# Nanobody mutations against a nuclear transport factor 2 family protein

The target was a nuclear transport factor 2 family protein from Actinomycetes.

Target sequence: MSDGAQDIPTSSPPAWAHEIGVLSLGPVSEVPSSLAEIADRMLIQETASRYALAYDERRLDVLADVFAEDVTFAYSISGGGYGESKGRETVIAWLHEIMQGQTDQRRHVCANFVVEELAADRAVVTTYLALFASDTETRLVTTGFYRMELCKSDGKWRLSYVYDGLDRPF

Starting nanobody, numbered sequentially along the chain: EVQLVESGGGLVQTGDSLRLSCAASGSIFSGSVMAWFRQAPGKQRELVARVNGEGDAYYADFAKVRFTISRDTAKQTVYLQMSSLRPEDTAVYYCAVLTPTGDYWGQGTQVTVSS

Computed backbone of the complex, before any changes:
Amino acid sequence: MSDGAQDIPTSSPPAWAHEIGVLSLGPVSEVPSSLAEIADRMLIQETASRYALAYDERRLDVLADVFAEDVTFAYSISGGGYGESKGRETVIAWLHEIMQGQTDQRRHVCANFVVEELAADRAVVTTYLALFASDTETRLVTTGFYRMELCKSDGKWRLSYVYDGLDRPF
Amino acid sequence: EVQLVESGGGLVQTGDSLRLSCAASGSIFSGSVMAWFRQAPGKQRELVARVNGEGDAYYADFAKVRFTISRDTAKQTVYLQMSSLRPEDTAVYYCAVLTPTGDYWGQGTQVTVSS
């Protein structure tokens, strides 16, 4: 993903899933060289998970804690639609408006977590998404993936860029 | 709560033009993909066109030549300009907001194209 610019063309394919194998994955990770690196790998996964839980539990205060001040949240839907919101307060207001129209319990389940890049104060990760919703029944809403960029400041890892690629046409 | 208000539908003749409008609430409009869908009697709802906050548009094959989607950020409104209308364009047209966690739909506006 680019660092804040959307590069998906207006004539994008009908569905993300039609282009099998498009996610870039690096080589198998080497053994961590320090306790600090091990802690970073654990905290990065927790930060990504806290975003998903905070949305589903409607915790705007937790969302404010996991997002960097200058976060960008972007998404694409099948058929190449692309949306984008920039800035922590703007992103949270946007997510809040979305969640207010939802009367079911959402479950953003993230799995298959891969750290693509790790430096002392930045990281790039990929994870799959399965999104479920429940009211009188439980249904699969969509599948997809996140590519997340994180920054570390004051000992905390925060999301600086979230890209949500969604597989299902609406 | 997300509110979508469509207008501009009606009865027209083959070859006419018609412009549909949809107004949406603030934060949802700016950050989201806006779309028009249609549903003809006895058929499934189908995408007509969609546009993101940057103005990038995508069209279904049947719409590419005759329809134009656009947005006006100041009015928080998305438009569907329909030209060279045909009887097969007769349908209820729905405005939608397409988000990462689900979609929001207007109540629809009827477009009827007579021969």
């Amino acid at each position: 993903m680019s660092d804040g610019a959307q590069d998906i063309p207006t004539s994008s394919p009908p569905a993300w899933a039609h282009e099998i194998g498009v996610l870039s994955l690096g080589p198998v990770s080497e053994v961590p060289s320090s306790l600090a690196e091990i802690a970073d790998r654990m905290l990065i996964q927790e930060t990504a998970s806290r975003y998903a839980l905070a949305y589903d539990e409607r915790r705007l205060d937790v969302l404010a804690d996991v997002f960097a001040e200058d976060v960008t949240f972007a998404y694409s839907i099948s058929g190449g639609g692309y949306g984008e919101s920039k800035g922590r307060e703007t992103v949270i207001a946007w997510l809040h408006e979305i969640m207010q129209g939802q009367t079911d319990q959402r479950r953003h389940v993230c799995a298959n977590f891969v750290v693509e890049e790790l430096a002392a104060d930045r990281a790039v990760v990929t994870t799959y998404l399965a999104l479920f919703a429940s009211d009188t029944e439980t249904r699969l809403v969509t599948t997809g993936f996140y590519r997340m960029e994180l920054c570390k400041s004051d000992g905390k890892w925060r999301l600086s860029y979230v890209y949500d690629g969604l597989d299902r046409p609406f | 709560e997300v509110q979508l208000v469509e207008s501009g539908g009606g009865l027209v003749q083959t070859g006419d033009s018609l412009r549909l409008s949809c107004a949406a609430s603030g934060s949802i409009f700016s950050g989201s993909v806006m779309a028009w869908f249609r549903q003809a009697p006895g058929k499934q709802r189908e995408l007509v066109a969609r546009v993101n906050g940057e103005g990038d548009a995508y069209y279904a094959d049947f719409a590419k030549v005759r329809f134009t989607i656009s947005r006006d950020t100041a009015k928080q409104t998305v438009y569907l300009q329909m030209s060279s209308l045909r009887p097969e364009d007769t349908a209820v047209y729905y405005c939608a907001v397409l988000t990462p966690t689900g979609d929001y739909w207007g109540q629809g506006t009827q477009v009827t194209v007579s021969s």

All structures and binding outcomes below were predicted computationally, not measured.

## 1. N52T and Y104Q

N52T with Y104Q was predicted to bind far more weakly than the baseline, the starting design. N52 (CDR2) had hydrogen-bonded to the backbone of target Y82. Y104 (CDR3) had hydrogen-bonded to the backbone of target I98 and rested against I98 and G101. The variant could not be docked reliably, and either shorter side chain may have been responsible.

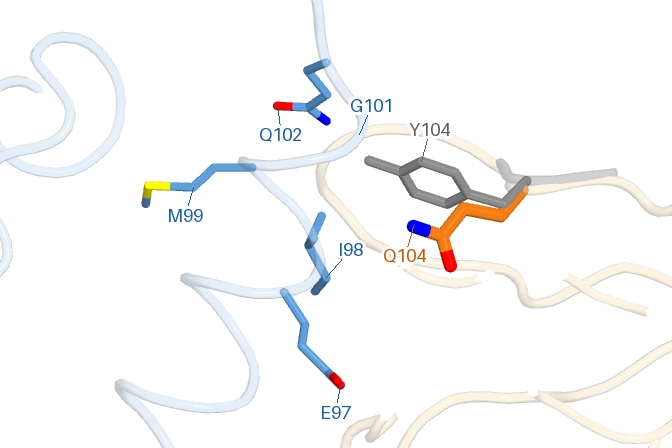
Y104Q overlaid on the baseline pose near target I98 and G101, with the old side chain gray, the new one orange and target residues blue. In every panel, a dashed line is a polar contact in that particular model; the description keeps to bonds found in a majority of the models.

## 2. G26R and P100R

Modeling suggested that G26R with P100R greatly loosened binding. G26 (CDR1) had only grazed target E97, whereas P100 (CDR3) had nestled against target F73, Y75 and W94. No dependable pose emerged. Those aromatic surroundings may suit a long, charged arginine poorly, although G26R could also have contributed.

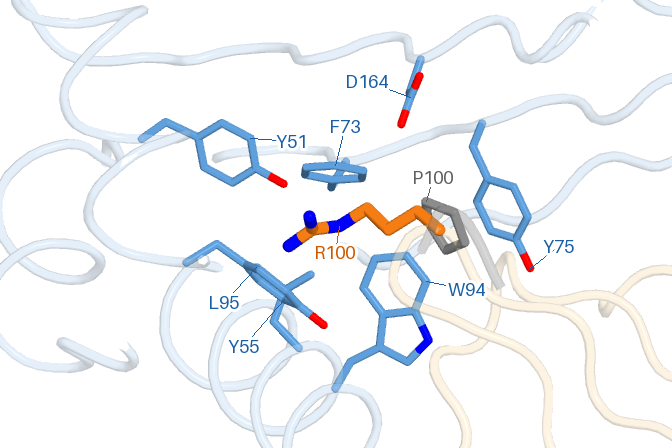
P100R overlaid on the baseline pose near target F73, Y75 and W94.

## 3. S27Y

Following S27Y, the predicted complex was much less stable. S27 (CDR1) had hydrogen-bonded through its backbone to the target's helical E97. Tyrosine could in principle keep that bond, but the variant's placement was uncertain, perhaps because the ring crowded the helix.

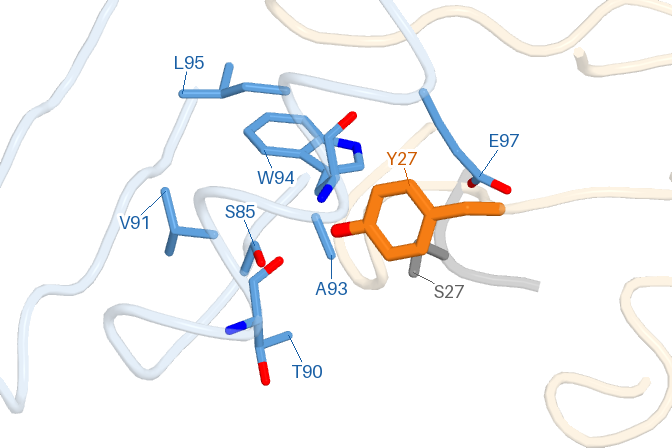
S27Y overlaid on the baseline pose near target A93, W94 and E97.

## 4. N52L

With N52L, binding was expected to be poorer. Leucine lay against target G81 and Y82 but could not reproduce asparagine's hydrogen bond to the Y82 backbone. Nanobody R50 also lost contact with G81. This target strand appeared to favor a polar partner.

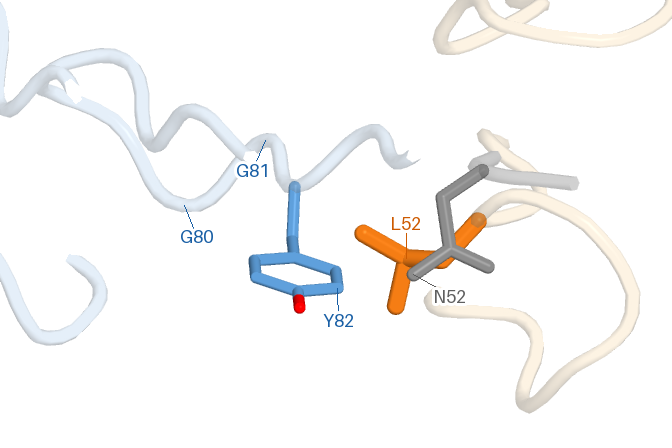
N52L beside target G80, G81 and Y82.

## 5. T99F

Predicted affinity declined sharply with T99F in CDR3. Phenylalanine kept threonine's contact with target I98 and also reached W94, while nanobody I28 lost contact with I98. The ring may have disturbed neighboring packing, though the contacts did not fully explain so large a decline.

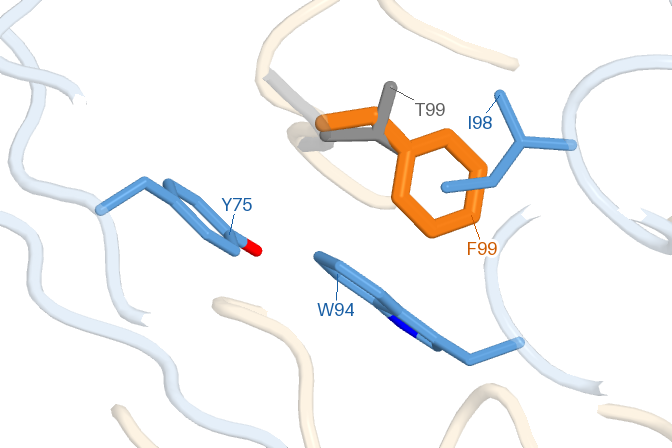
T99F beside target Y75, W94 and I98.

## 6. N52M and D103L

N52M with D103L was far weaker than the baseline in the prediction. Methionine removed the amide that had bonded to the target Y82 backbone, and leucine replaced a CDR3 aspartate touching target F170. No reliable pose was found. The result agreed with N52L but did not separate the two mutations.

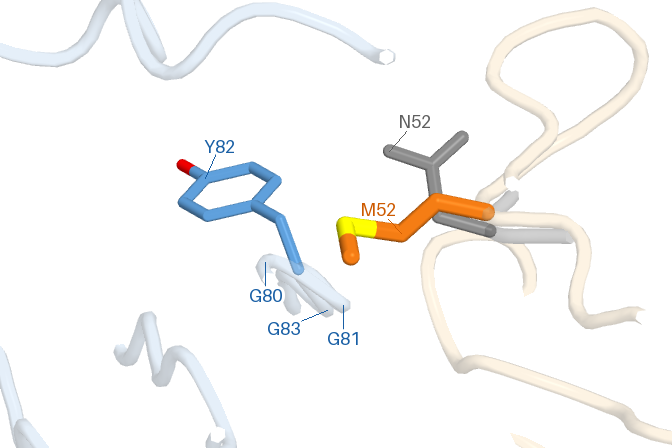
N52M overlaid on the baseline pose near target G81 and Y82.

## 7. P100K

The model indicated that P100K alone loosened binding greatly. Proline had fitted against target F73, Y75 and W94, and the lysine variant had no well-defined binding position. Proline's compact ring and the constraint it places on the loop may both have mattered.

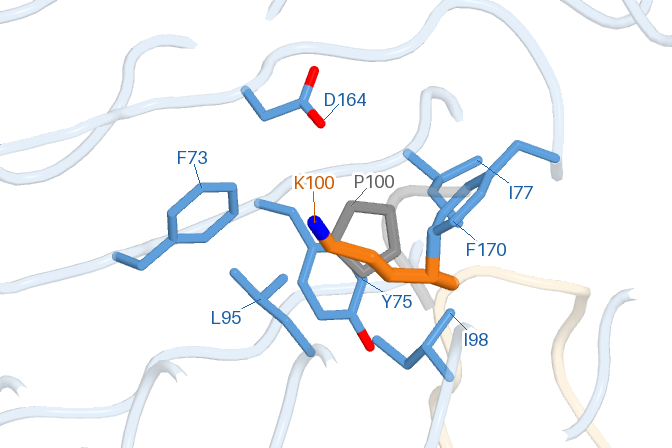
P100K near target F73, Y75 and D164.

## 8. G31Y

After G31Y in CDR1, the complex was predicted to be more stable. Glycine's backbone hydrogen bond to the target E84 backbone gave way to tyrosine packing against target E84, S85, T90 and W94. This broader coverage plausibly outweighed the lost bond. Nanobody S27 also reached target W94, Y104 hydrogen-bonded to target Q102, and L98 replaced D103 against target F170. G31Y entered the baseline.

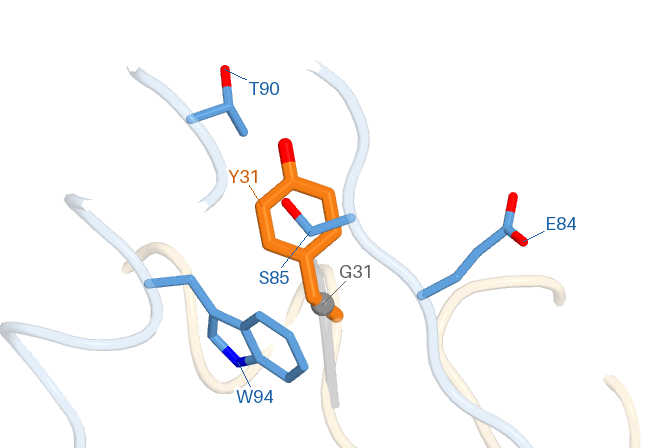
G31Y beside target E84, S85, T90 and W94.

## 9. S27R

S27R was expected to make binding much poorer. Arginine kept serine's contact with target W94 and its backbone bond to E97, reached A93, and replaced the side-chain hydrogen bond to E97 with a salt bridge. However, nanobody S25 lost its hydrogen bond to E97. The contacts did not readily explain the decline, but, as with S27Y, bulk seemed poorly tolerated.

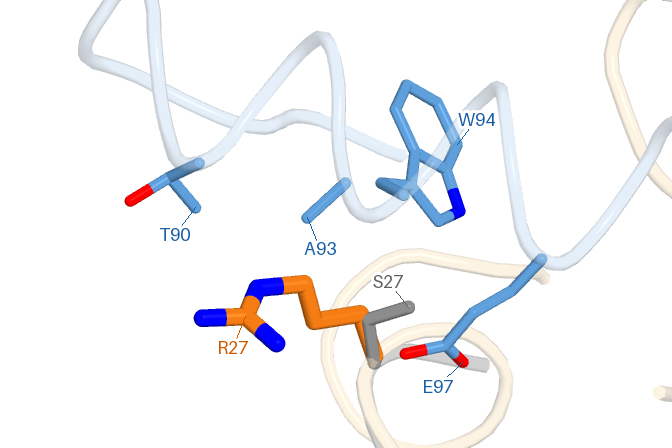
S27R beside target A93, W94 and E97.

## 10. Y31L and Y104I

Computed affinity fell steeply with Y31L and Y104I. Of tyrosine's contacts, L31 retained only target W94. I104 touched target I98 but lost Y104's contact with G101 and its hydrogen bonds to Q102 and the I98 backbone. Nanobody S25 also lost its bond to target E97. Reduced coverage at either position could have contributed.

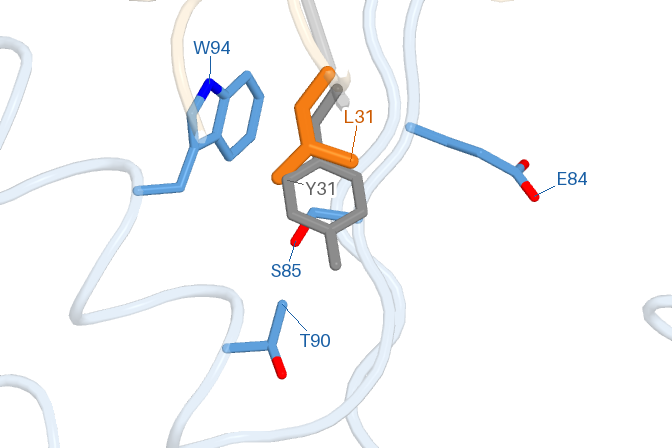
Y31L near target E84, S85, T90 and W94.

## 11. T101D and D103Y

T101D with D103Y, both in CDR3, gave stronger predicted binding than the baseline. D101 kept threonine's hydrogen bonds to target Y55, Q102 and R106, and added a salt bridge with R106 and a hydrogen bond to H108. Y103 lay against target P169 and F170, where aspartate no longer made steady contact. Charge pairing, aromatic packing or both probably offset losses elsewhere, including nanobody R50's bond to the target G79 backbone. Both mutations were carried forward.

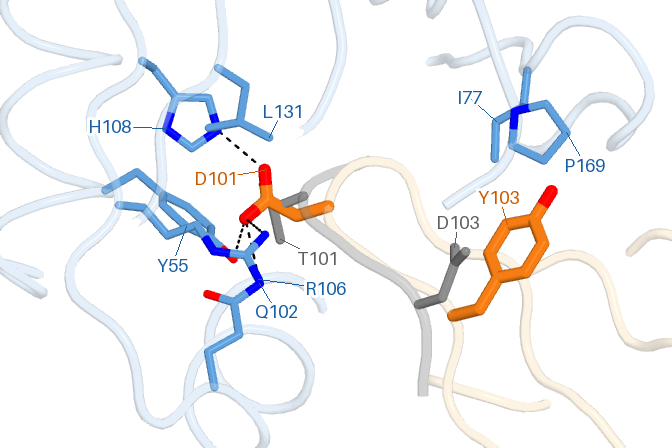
T101D and D103Y near target Y55, Q102, R106, H108 and P169.

## 12. Y31S and T99I

The modeled complex suggested that Y31S with T99I loosened binding. S31 hydrogen-bonded to target S85 and still touched W94, but gave up E84 and T90. I99 contacted target I98, as threonine had. Nanobody D101 also lost its hydrogen bond and packing with target Y55. Neither mutation could be blamed alone.

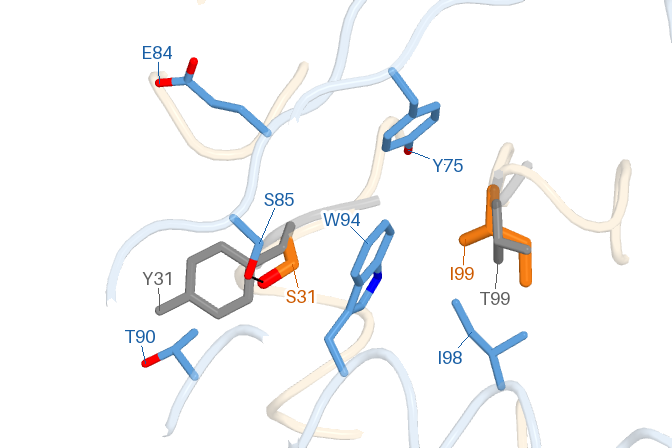
Y31S and T99I near target S85, W94 and I98.

## 13. L98P

Following L98P in CDR3, the computed complex was far less stable. Proline kept the backbone hydrogen bond to target Y75 but lost leucine's contact with G80. That small change hardly explained the outcome, and proline may also have strained the loop.

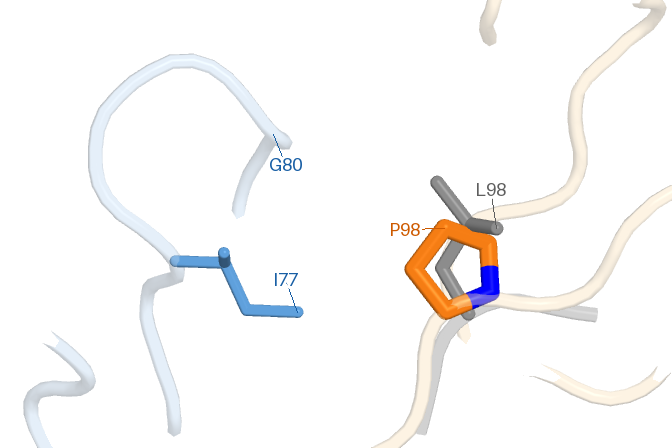
L98P near target I77 and G80.

## 14. G102W

With G102W in CDR3, binding was expected to be much poorer. Glycine had only brushed target F170, whereas tryptophan pressed against target Q102 and R106. Nanobody D101 lost its backbone bond to Q102, and nanobody E1 lost its bond to target Q100. The loop may have needed glycine's small size or flexibility.

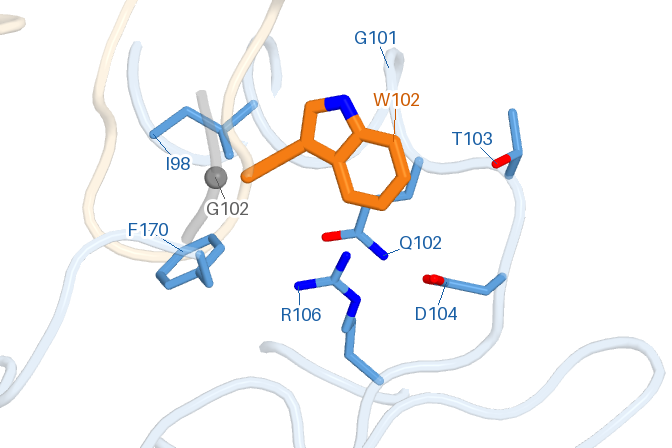
G102W near target Q102, R106 and F170.

## 15. Y31G and D101E

Predicted affinity improved on the baseline with Y31G and D101E. The restored G31 gave up tyrosine's packing and regained its backbone bond to target E84. E101 kept the salt bridge with target R106, the hydrogen bond to H108 and packing with Y55. It lost the hydrogen bonds to Y55 and Q102 but reached target I98. Because tyrosine had earlier outperformed glycine at position 31, the longer acid was a plausible source of the gain, though it was never tested alone. Both mutations entered the baseline.

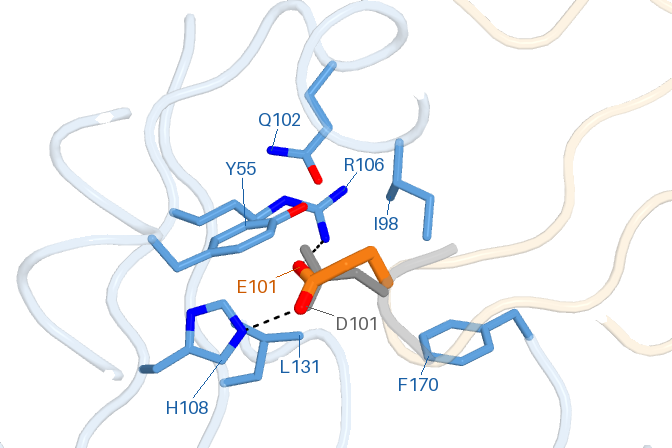
D101E near target Y55, I98, R106 and H108.

## 16. E101L and Y103N

E101L with Y103N was predicted to be far weaker than the baseline. L101 touched target Y55, I98 and H108 but could form neither the R106 salt bridge nor the H108 hydrogen bond. N103 kept contact with target F170 and lost P169. New contacts from nanobody R50 and P100 apparently did not compensate for the missing charge, the missing ring or both.

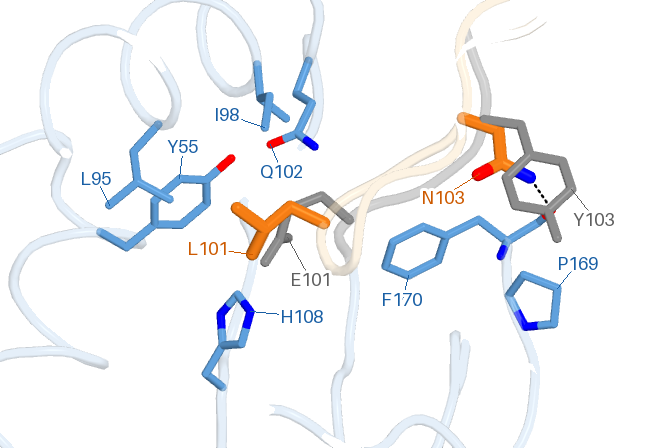
E101L and Y103N near target Y55, H108, P169 and F170.

## 17. S27T and P100L

Modeling suggested that S27T with P100L greatly loosened binding. S27 had touched target A93 and W94 and hydrogen-bonded to E97, while P100 had rested against target Y75 and W94. The variant could not be positioned with confidence. Either mutation may have been responsible, since both positions had already proved sensitive.

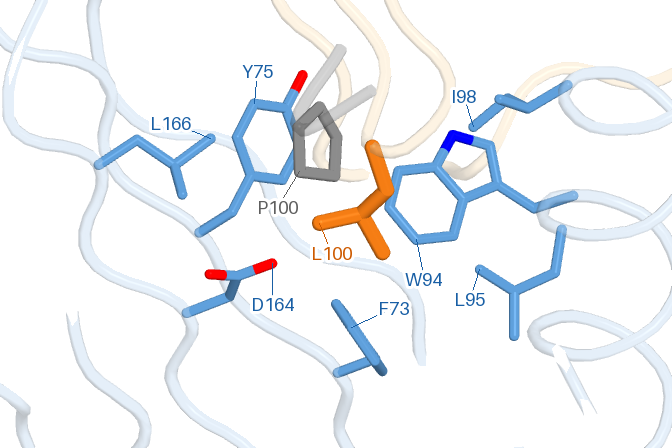
P100L overlaid on the baseline pose near target F73, Y75 and W94.

## Final design and target preferences

The best design was variant 15, which differed from the start by T101E and D103Y. It was predicted to bind far better than the starting nanobody, with a confidently modeled interface.

Final sequence: EVQLVESGGGLVQTGDSLRLSCAASGSIFSGSVMAWFRQAPGKQRELVARVNGEGDAYYADFAKVRFTISRDTAKQTVYLQMSSLRPEDTAVYYCAVLTPEGYYWGQGTQVTVSS

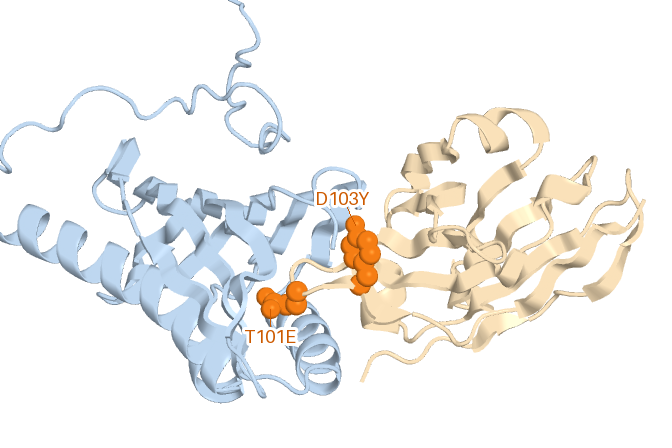
The final complex, with the target pale blue, the nanobody pale orange and side chains that differ from the start as orange spheres.

In CDR3, the predictions favored an acid at position 101, facing target R106 and H108, together with tyrosine at 103 against target P169 and F170. They also favored keeping P100 against target Y75 and W94, L98 by target G80, a modest threonine at 99 and glycine at 102. Y104 bonded to the target I98 backbone and was worth retaining, although it was only mutated in combination.

In CDR1 and CDR2, the predictions favored a small serine at 27 beside target E97 and asparagine at 52 to bond with the target Y82 backbone. Position 31 accommodated either glycine bonding to target E84 or tyrosine covering the adjacent surface.

The mutations to avoid, by these predictions, were bulky residues at 27, 99 and 102, proline at 98, hydrophobic residues at 52 and replacements of P100, particularly basic ones. Added contacts did not by themselves improve predicted binding, and several came with the loss of a neighbor's interaction.